The target was an Fe-S hydro-lyase tartrate dehydratase alpha-type catalytic domain-containing protein.

Target sequence: MITKKLIKDVTINILKRAETTLPEDVKQALSRAYEQETNEIARVQLKAMLENVKLAEELQRPLCQDTGLPLFYVTLGRGGWSGSGNINVNFDDIERGIREGVREATKTIPLRPNVVNPITREGGETNTGDGIPHINYKIADFNVNELELLVFPKGGGSENVGAFAMLTPKPEEETVEEIKKFVLDAVLNAAGKPCPPTVIGIGIGGSADMAMSLAKTALLRPIGVRNGDDRVARIESELLEAVNGTGIGPMGLGGKTTALDVHIETADTHITSLPVAINFQCWVARKASARIYSSGEVEYLW

Starting minibinder sequence: GREEVLRKLRELVIKYMRQIEEDGDLYLVEMFDEEDLDNEEALMYYLQNVSSYMQQYHGVEEIARDFAEIF

Folding the sequences together gives this model.
């Protein structure tokens, strides 16, 4: 019994969770950054972030004045689109439920109205518009009778400083060095604009649009979890060390912690291509998800 | 001392709130009550949010200068 109303109610709930609370791994990473920091200005910024996290959760108020562009990921179970205990949901109900949920949440949380026509700049009252909320669909790797709905409110500051390059393929060591240089150049160019300390998502391979999608989905991985490929994991760790050596620091005001983590996702690519994309997540690394079972039961995951 | 730093931080929040209002972005301004800044937790909440706005729309140089004068 997965209805439009159920999807709307779940959408409102996960938006409130994402906008008012941080995942535990993010909170712990910010606390560690504060404990390690010695620069006075950086310590005030990190303290303000930690107090913001506490107060926002206590009062159920948004963590950040930029409540973000409403982006959604919908994962559909392969196990069913028929009535015999499988997921029975209409795509129109998913899309209308999410859209109506965003409109309602904008009024009730409240959210900053961020969505406008890209040319006229008109709009911005409901956080809905042509193509927004954006919904990314994925079919689950396993046969399951569930729908997972994840919200990822994406702030402008972090979105706007992303970068992409089509690099020239070279022998492995040279390719890795060029990827690292491209990433570090992007971090230096971004400076304080993405409100460090950030999570840095990197997409390598696929086609150009795939690399950009990989970079964004890399931001969703928990802090501290390395890529499963040991070679990629080593690049992640080396980049994290290099990024934190830049001295950009919290809010770009100097300090030891520029990034909380660096995450790389890859896909195989054309033998003549090396697409590399970078996306940032600000210190407000917010997301929330729920699992909706074919029974209509809902499990909130964070 | 600490009291003087807190006083200067309150003044900074008010300064940045005026800039946000002048820019025409009312979301944070409409939630803001200057009396809330007497509470240190609320001060830190607003300090973070106005700093985020200033960084996004006015850049880091002004913020860095203002913080250097406090510390």
């Amino acid at each position: 019994m997965i209805t439009k109303k159920l999807i709307k109610d779940v959408t409102i709930n996960i938006l409130k969770r994402a906008e008012t609370t941080l995942p535990e791994d993010v909170k712990q990473a910010l606390s560690r950054a504060y404990e390690q920091e010695t620069n006075e200005i950086a310590r005030v910024q990190l303290k303000a972030m930690l107090e913001n996290v506490k107060l926002a959760e206590e009062l159920q108020r948004p963590l950040c004045q930029d409540t973000g562009l409403p982006l959604f990921y919908v994962t559909l179970g392969r196990g069913g689109w028929s009535g015999s205990g499988n997921i029975n949901v209409n795509f129109d109900d998913i899309e209308r439920g999410i859209r109506e949920g965003v409109r309602e949440a904008t009024k009730t949380i409240p959210l900053r109205p961020n969505v406008v026509n890209p040319i006229t700049r008109e709009g911005g009252e409901t956080n809905t518009g042509d193509g927004i909320p954006h919904i990314n669909y994925k079919i689950a790797d396993f046969n399951v009778n569930e729908l997972e709905l994840l919200v990822f409110p994406k702030g402008g500051g972090s979105e706007n400083v992303g970068a992409f390059a089509m690099l020239t393929p070279k022998p492995e060591e040279e390719t890795v060095e060029e990827i690292k240089k491209f990433v570090l150049d992007a971090v230096l160019n971004a400076a304080g604009k993405p409100c460090p300390p950030t999570v840095i998502g990197i997409g390598i391979g696929g086609s150009a649009d795939m690399a950009m999608s990989l970079a964004k989905t890399a931001l969703l991985r928990p802090i501290g979890v390395r890529n499963g490929d040991d070679r990629v994991a080593r690049i992640e760790s080396e980049l994290l060390e290099a990024v934190n050596g830049t001295g950009i620091g919290p809010m770009g005001l100097g300090g030891k912690t520029t990034a909380l983590d660096v995450h790389i996702e890859t896909a195989d690519t054309h033998i003549t291509s090396l697409p590399v994309a970078i996306n940032f997540q600000c210190w407000v690394a917010r997301k929330a998800s729920a699992r909706i079972y074919s029974s209509g039961e809902v499990e909130y995951l964070w | 001392g600490r009291e003087e730093v807190l006083r200067k931080l309150r003044e900074l929040v008010i300064k940045y709130m005026r800039q946000i209002e002048e820019d025409g972005d009312l979301y944070l301004v409409e939630m803001f009550d200057e009396e809330d800044l007497d509470n240190e937790e609320a001060l830190m909440y607003y300090l973070q949010n106005v700093s985020s706005y200033m960084q996004q729309y006015h850049g880091v140089e002004e913020i860095a200068r203002d913080f250097a004068e406090i510390f």

All structures and binding effects described here were predicted computationally, and none was measured experimentally.

## Round 1

The starting binder, the first baseline, received Q19→R/F67→L. Q19 in helix 1 had no consistent target contact, while F67 in helix 5 packed against target I41. Predicted binding was essentially unchanged, and the baseline was retained. R19 also found no partner, and L67 still met target I41, suggesting that a smaller hydrophobic side chain could serve there.

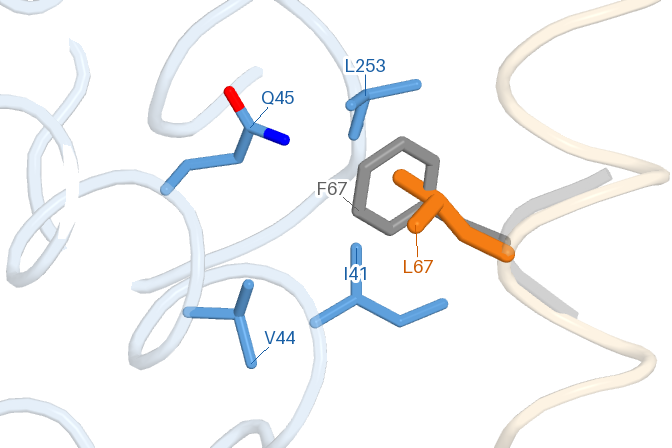
F67→L near target I41, V44, Q45 and L253, with the old side chain gray, the new one orange and target residues blue. Dashes in these pictures mark polar contacts in a single prediction; the discussion ignores those that don't recur across predictions.

## Round 2

L47→F/A68→L enlarged residues in helices 4 and 5 that only grazed target V44 and I41, respectively. The pair was predicted to destabilize the complex and was dropped. F47 reached target A48 and L68 remained marginal, but binder S52 and F71 lost contacts with target Q65 and I41, respectively. The added bulk may have shifted the binder.

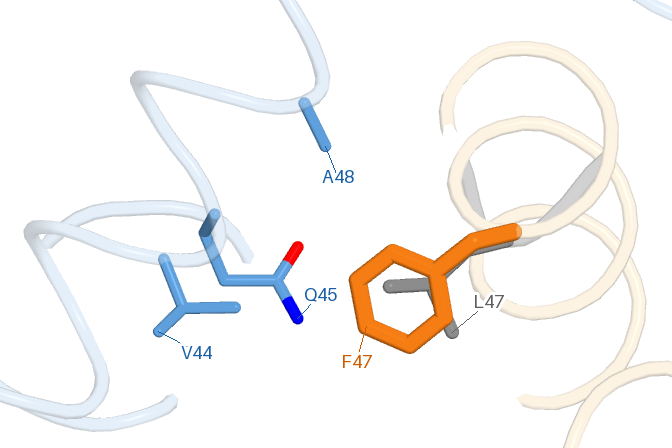
L47→F beside target V44, Q45 and A48.

## Round 3

D25→V replaced a loop aspartate that formed a salt bridge with target R112. The variant was predicted to bind more weakly and was discarded. V25 made no lasting contact, and nearby binder Y27 lost several interactions, so the charge pair probably helped to position this segment.

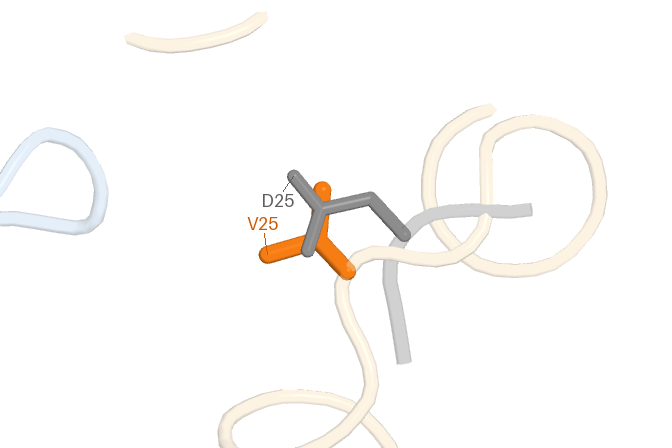
D25→V, with the old binder superimposed on the new pose and no target residue near enough to draw.

## Round 4

S52→T/F67→S altered a helix 4 serine hydrogen-bonded to target Q65 and the helix 5 ring resting on target I41. Weaker binding was predicted, and the baseline stood. T52 traded the hydrogen bond for packing against target C195, while S67 only brushed target I41 and L253. Either loss could have been responsible.

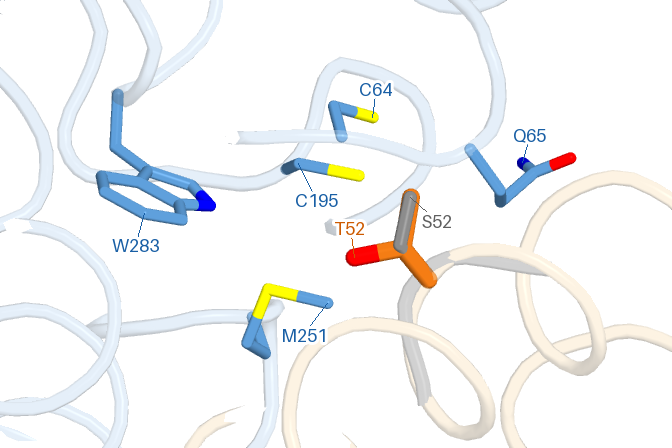
S52→T among target C64, Q65, C195, M251 and W283.

## Round 5

Next came Y27→H/Q48→F. Y27 in helix 2 lay against target Q65, T67 and P110–R112 and hydrogen-bonded to the P110 backbone; Q48 in helix 4 touched target A48, N52 and W283. The mutations were predicted to destabilize the complex severely and were rejected. The binder could not be placed reliably, leaving the new contacts and each mutation's role unknown.

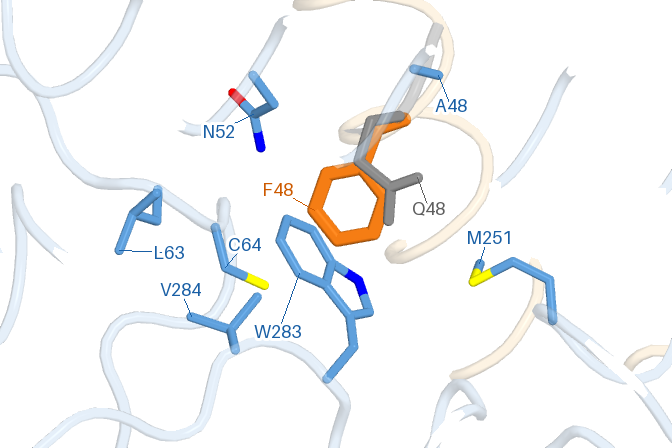
Q48→F with surrounding target residues, including A48, N52 and W283.

## Round 6

M44→V shortened a helix 4 side chain that packed against target A48 and E51. This design was predicted to bind more weakly and was set aside. Its pose was too uncertain to assign contacts, but valine's shorter reach and lower helix propensity were plausible causes.

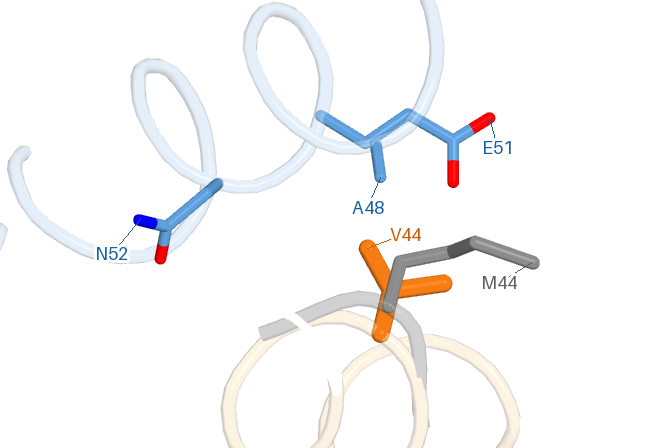
M44→V near target A48, E51 and N52.

## Round 7

V60→Q changed a helix 5 valine that rested on target loop residues G252 and L253. The mutation was predicted to stabilize the complex and entered the baseline. Q60 packed against target G252 and hydrogen-bonded to its backbone. A polar amide probably suited the exposed loop backbone better than a purely hydrophobic group.

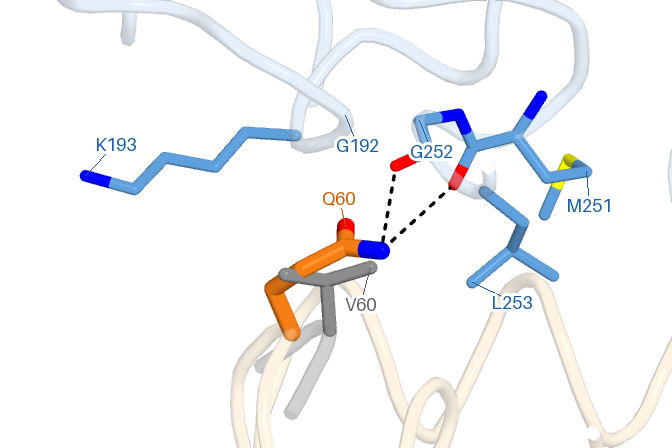
V60→Q beside target G192, K193 and M251–L253.

## Round 8

In L9→H/S52→R, the original helix 1 leucine lightly touched target V44, and the serine hydrogen-bonded to target Q65. Much weaker binding was predicted, and neither mutation was kept. No dependable pose emerged. Arginine may have been too large for the serine's site, although histidine could also have disturbed the binder's fold.

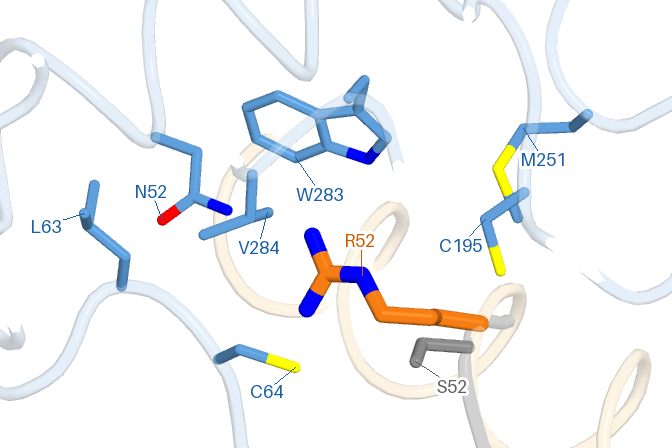
S52→R among target residues including C64, C195, M251 and W283.

## Round 9

Y27→F/Q60→N modified two residues that hydrogen-bonded to the target backbone, at P110 and G252, respectively. The complex was predicted to be about as stable, so the baseline stayed. F27 preserved most of the ring's packing, while N60 only skimmed target M251–L253. Neither hydrogen bond appeared essential, and the earlier gain at position 60 may have reflected polarity more generally.

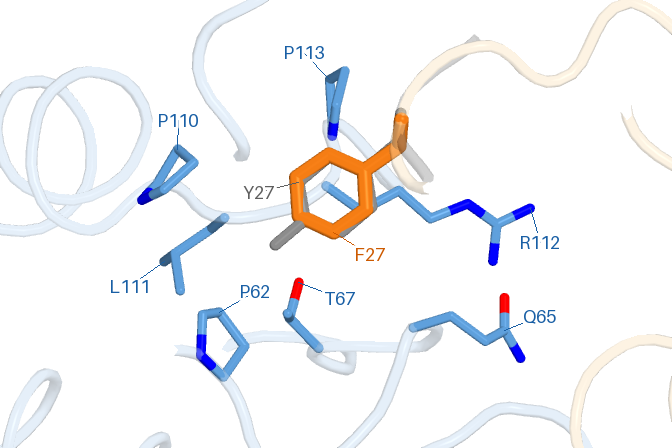
Y27→F near target residues including Q65, T67 and P110–R112.

## Round 10

F71→A truncated the binder's C-terminal residue, whose ring covered E40, I41 and V44 on a target helix. It was predicted to destabilize the complex and was not retained. A71 reached only target I41, probably leaving more of this largely hydrophobic patch exposed.

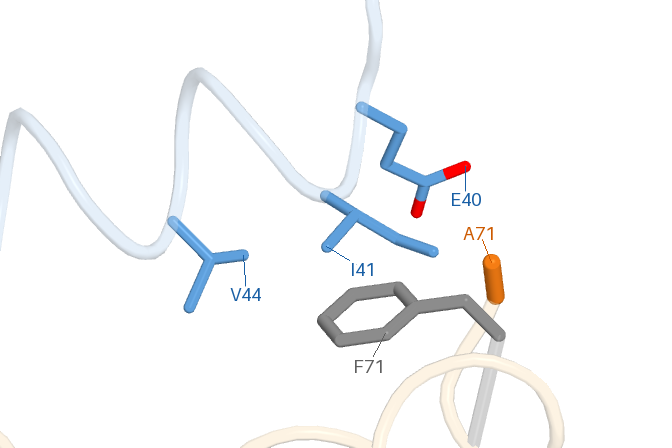
F71→A beside target E40, I41 and V44.

## Round 11

Q55→R/A64→L replaced a helix 4 glutamine hydrogen-bonded to the backbones of target G192 and M251, and a helix 5 alanine that grazed target L253. The variant was predicted to bind far more weakly and was dropped. R55 kept only the M251 hydrogen bond and lay against target K193, while L64 packed against target L253. Binder Q60 lost its hold on target G252. Charge repulsion or crowding may have contributed.

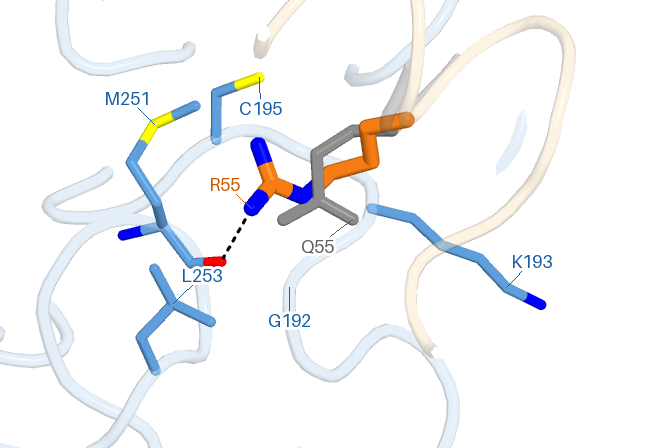
Q55→R near target G192, K193, C195, M251 and L253.

## Round 12

Y27→F was tested alone, removing the hydroxyl from the tyrosine that hydrogen-bonded to target P110. Predicted affinity showed no appreciable change, and the baseline kept tyrosine. F27 still packed against target Q65, T67 and P110–R112, suggesting that the ring mattered more than its hydroxyl.

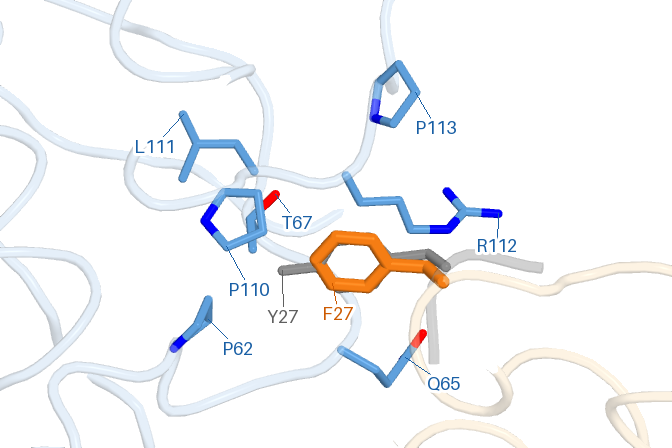
Y27→F with target P62, Q65, T67 and P110–P113.

## Round 13

A42→F enlarged a helix 4 alanine that scarcely reached target L55. The design was predicted to bind more tightly and became the baseline. F42 packed against target L55 and L59, and binder Y46 gained a hydrogen bond to target R61. Covering the two leucines on the target helix likely added favorable hydrophobic burial.

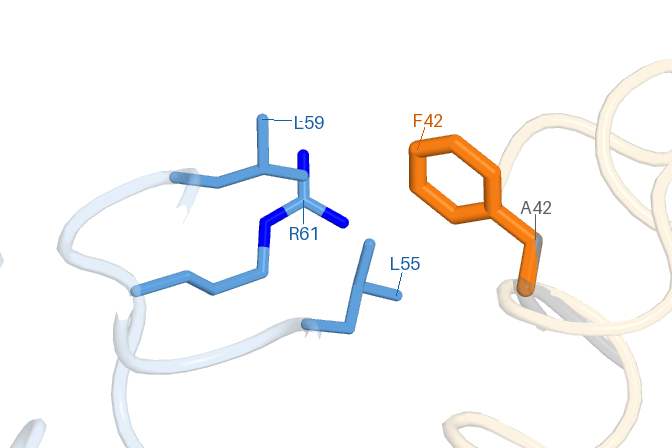
A42→F beside target L55, L59 and R61.

## Round 14

Y53→S/Q56→Y changed two helix 4 residues. Y53 packed against target Q65, while Q56 hydrogen-bonded to target D66 and touched G157. A large destabilization was predicted, and the pair was rejected. S53 hydrogen-bonded to target Q65, but Y56 found no stable partner, and binder N49 lost its bond to the target L63 backbone. Disruption of this polar network was a likely cause, though neither mutation was isolated.

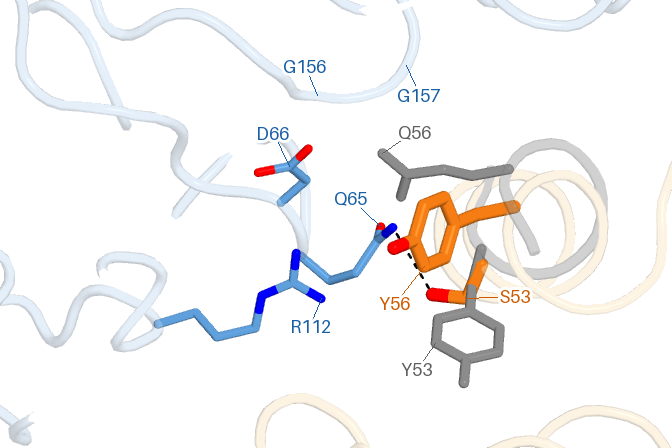
Y53→S/Q56→Y near target Q65, D66, R112, G156 and G157.

## Round 15

E41→F removed a helix 4 negative charge lying near target E51 and E58, both also acidic. The mutant was predicted to bind more weakly, so glutamate remained. F41 packed against target E51, and binder Q56 gained a hydrogen bond to target Q65. These contacts did not explain the decline.

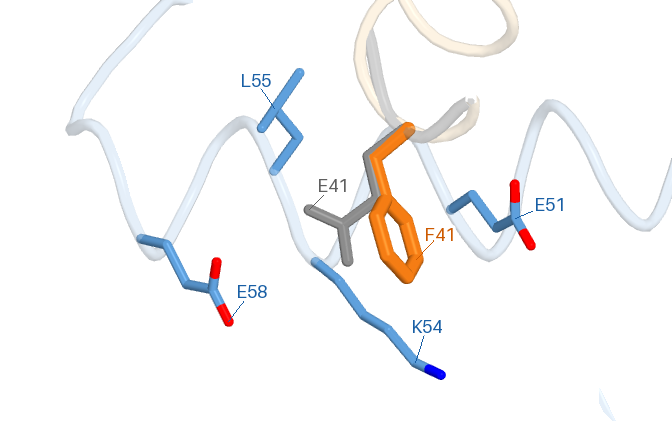
E41→F beside target E51, K54, L55 and E58.

## Round 16

N49→Q/I63→L made two conservative substitutions. N49 in helix 4 hydrogen-bonded to the backbones of target L63 and Q65 and packed against C64 and Q65; binder I63 in helix 5 touched target L253. Together the mutations were predicted to stabilize the complex, and both were carried forward. Q49 kept both hydrogen bonds, binder L63 still met target L253, and binder Q48 regained contact with target N52. A subtly improved fit was plausible, but could not be credited to either mutation alone.

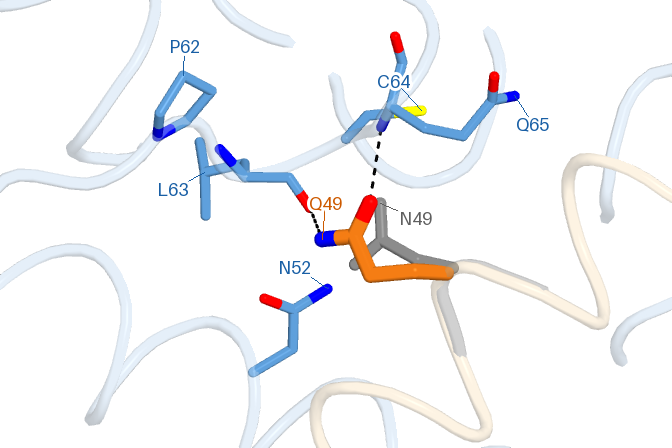
N49→Q near target N52 and P62–Q65.

## Round 17

R2→E reversed the charge of a helix 1 residue with no persistent target contact. Predicted binding stayed about level, and the baseline was unchanged. E2 likewise found no partner, consistent with a position outside the interface.

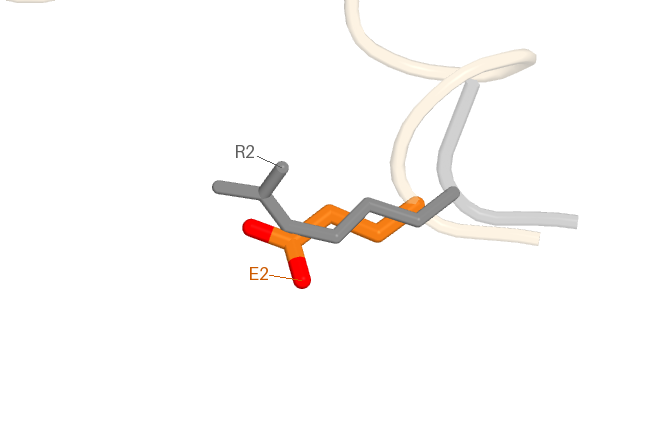
R2→E, with no target residue close enough to show.

## Final design and interface preferences

The best design carried A42→F/N49→Q/V60→Q/I63→L. It was predicted to bind much more tightly than the starting binder, with a confidently modelled interface.

Final sequence: GREEVLRKLRELVIKYMRQIEEDGDLYLVEMFDEEDLDNEEFLMYYLQQVSSYMQQYHGQEELARDFAEIF

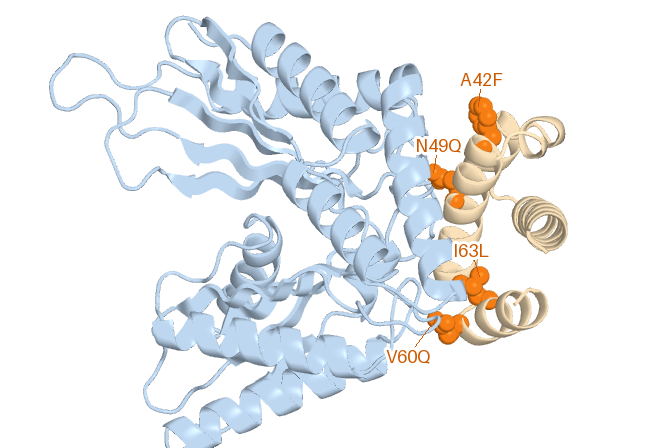
The final complex, with the target pale blue, the binder pale orange and side chains differing from the start as orange spheres.

The predictions favored a largely polar center on binder helix 4, with Q49, a small S52 and Q56 hydrogen-bonding to the target L63–D66 loop, and Q48 and Y53 packing alongside. Neutral amides at binder positions 55 and 60 suited the target backbone around G192, M251 and G252. Near target R112, the preferred binder residues were an acidic D25 and either tyrosine or phenylalanine at position 27.

Hydrophobic contacts were favored around this center: binder F42 against target L55 and L59, M44 against target A48, L63 against target L253, phenylalanine or leucine at position 67 against target I41, and F71 over target I41 and V44.

The predictions argued against shortening binder M44 or F71, removing the D25 salt bridge, or placing phenylalanine at position 41. Bulky or positively charged replacements at binder positions 48, 52, 55 and 56 accompanied the largest predicted losses, although each was tested only alongside a second mutation.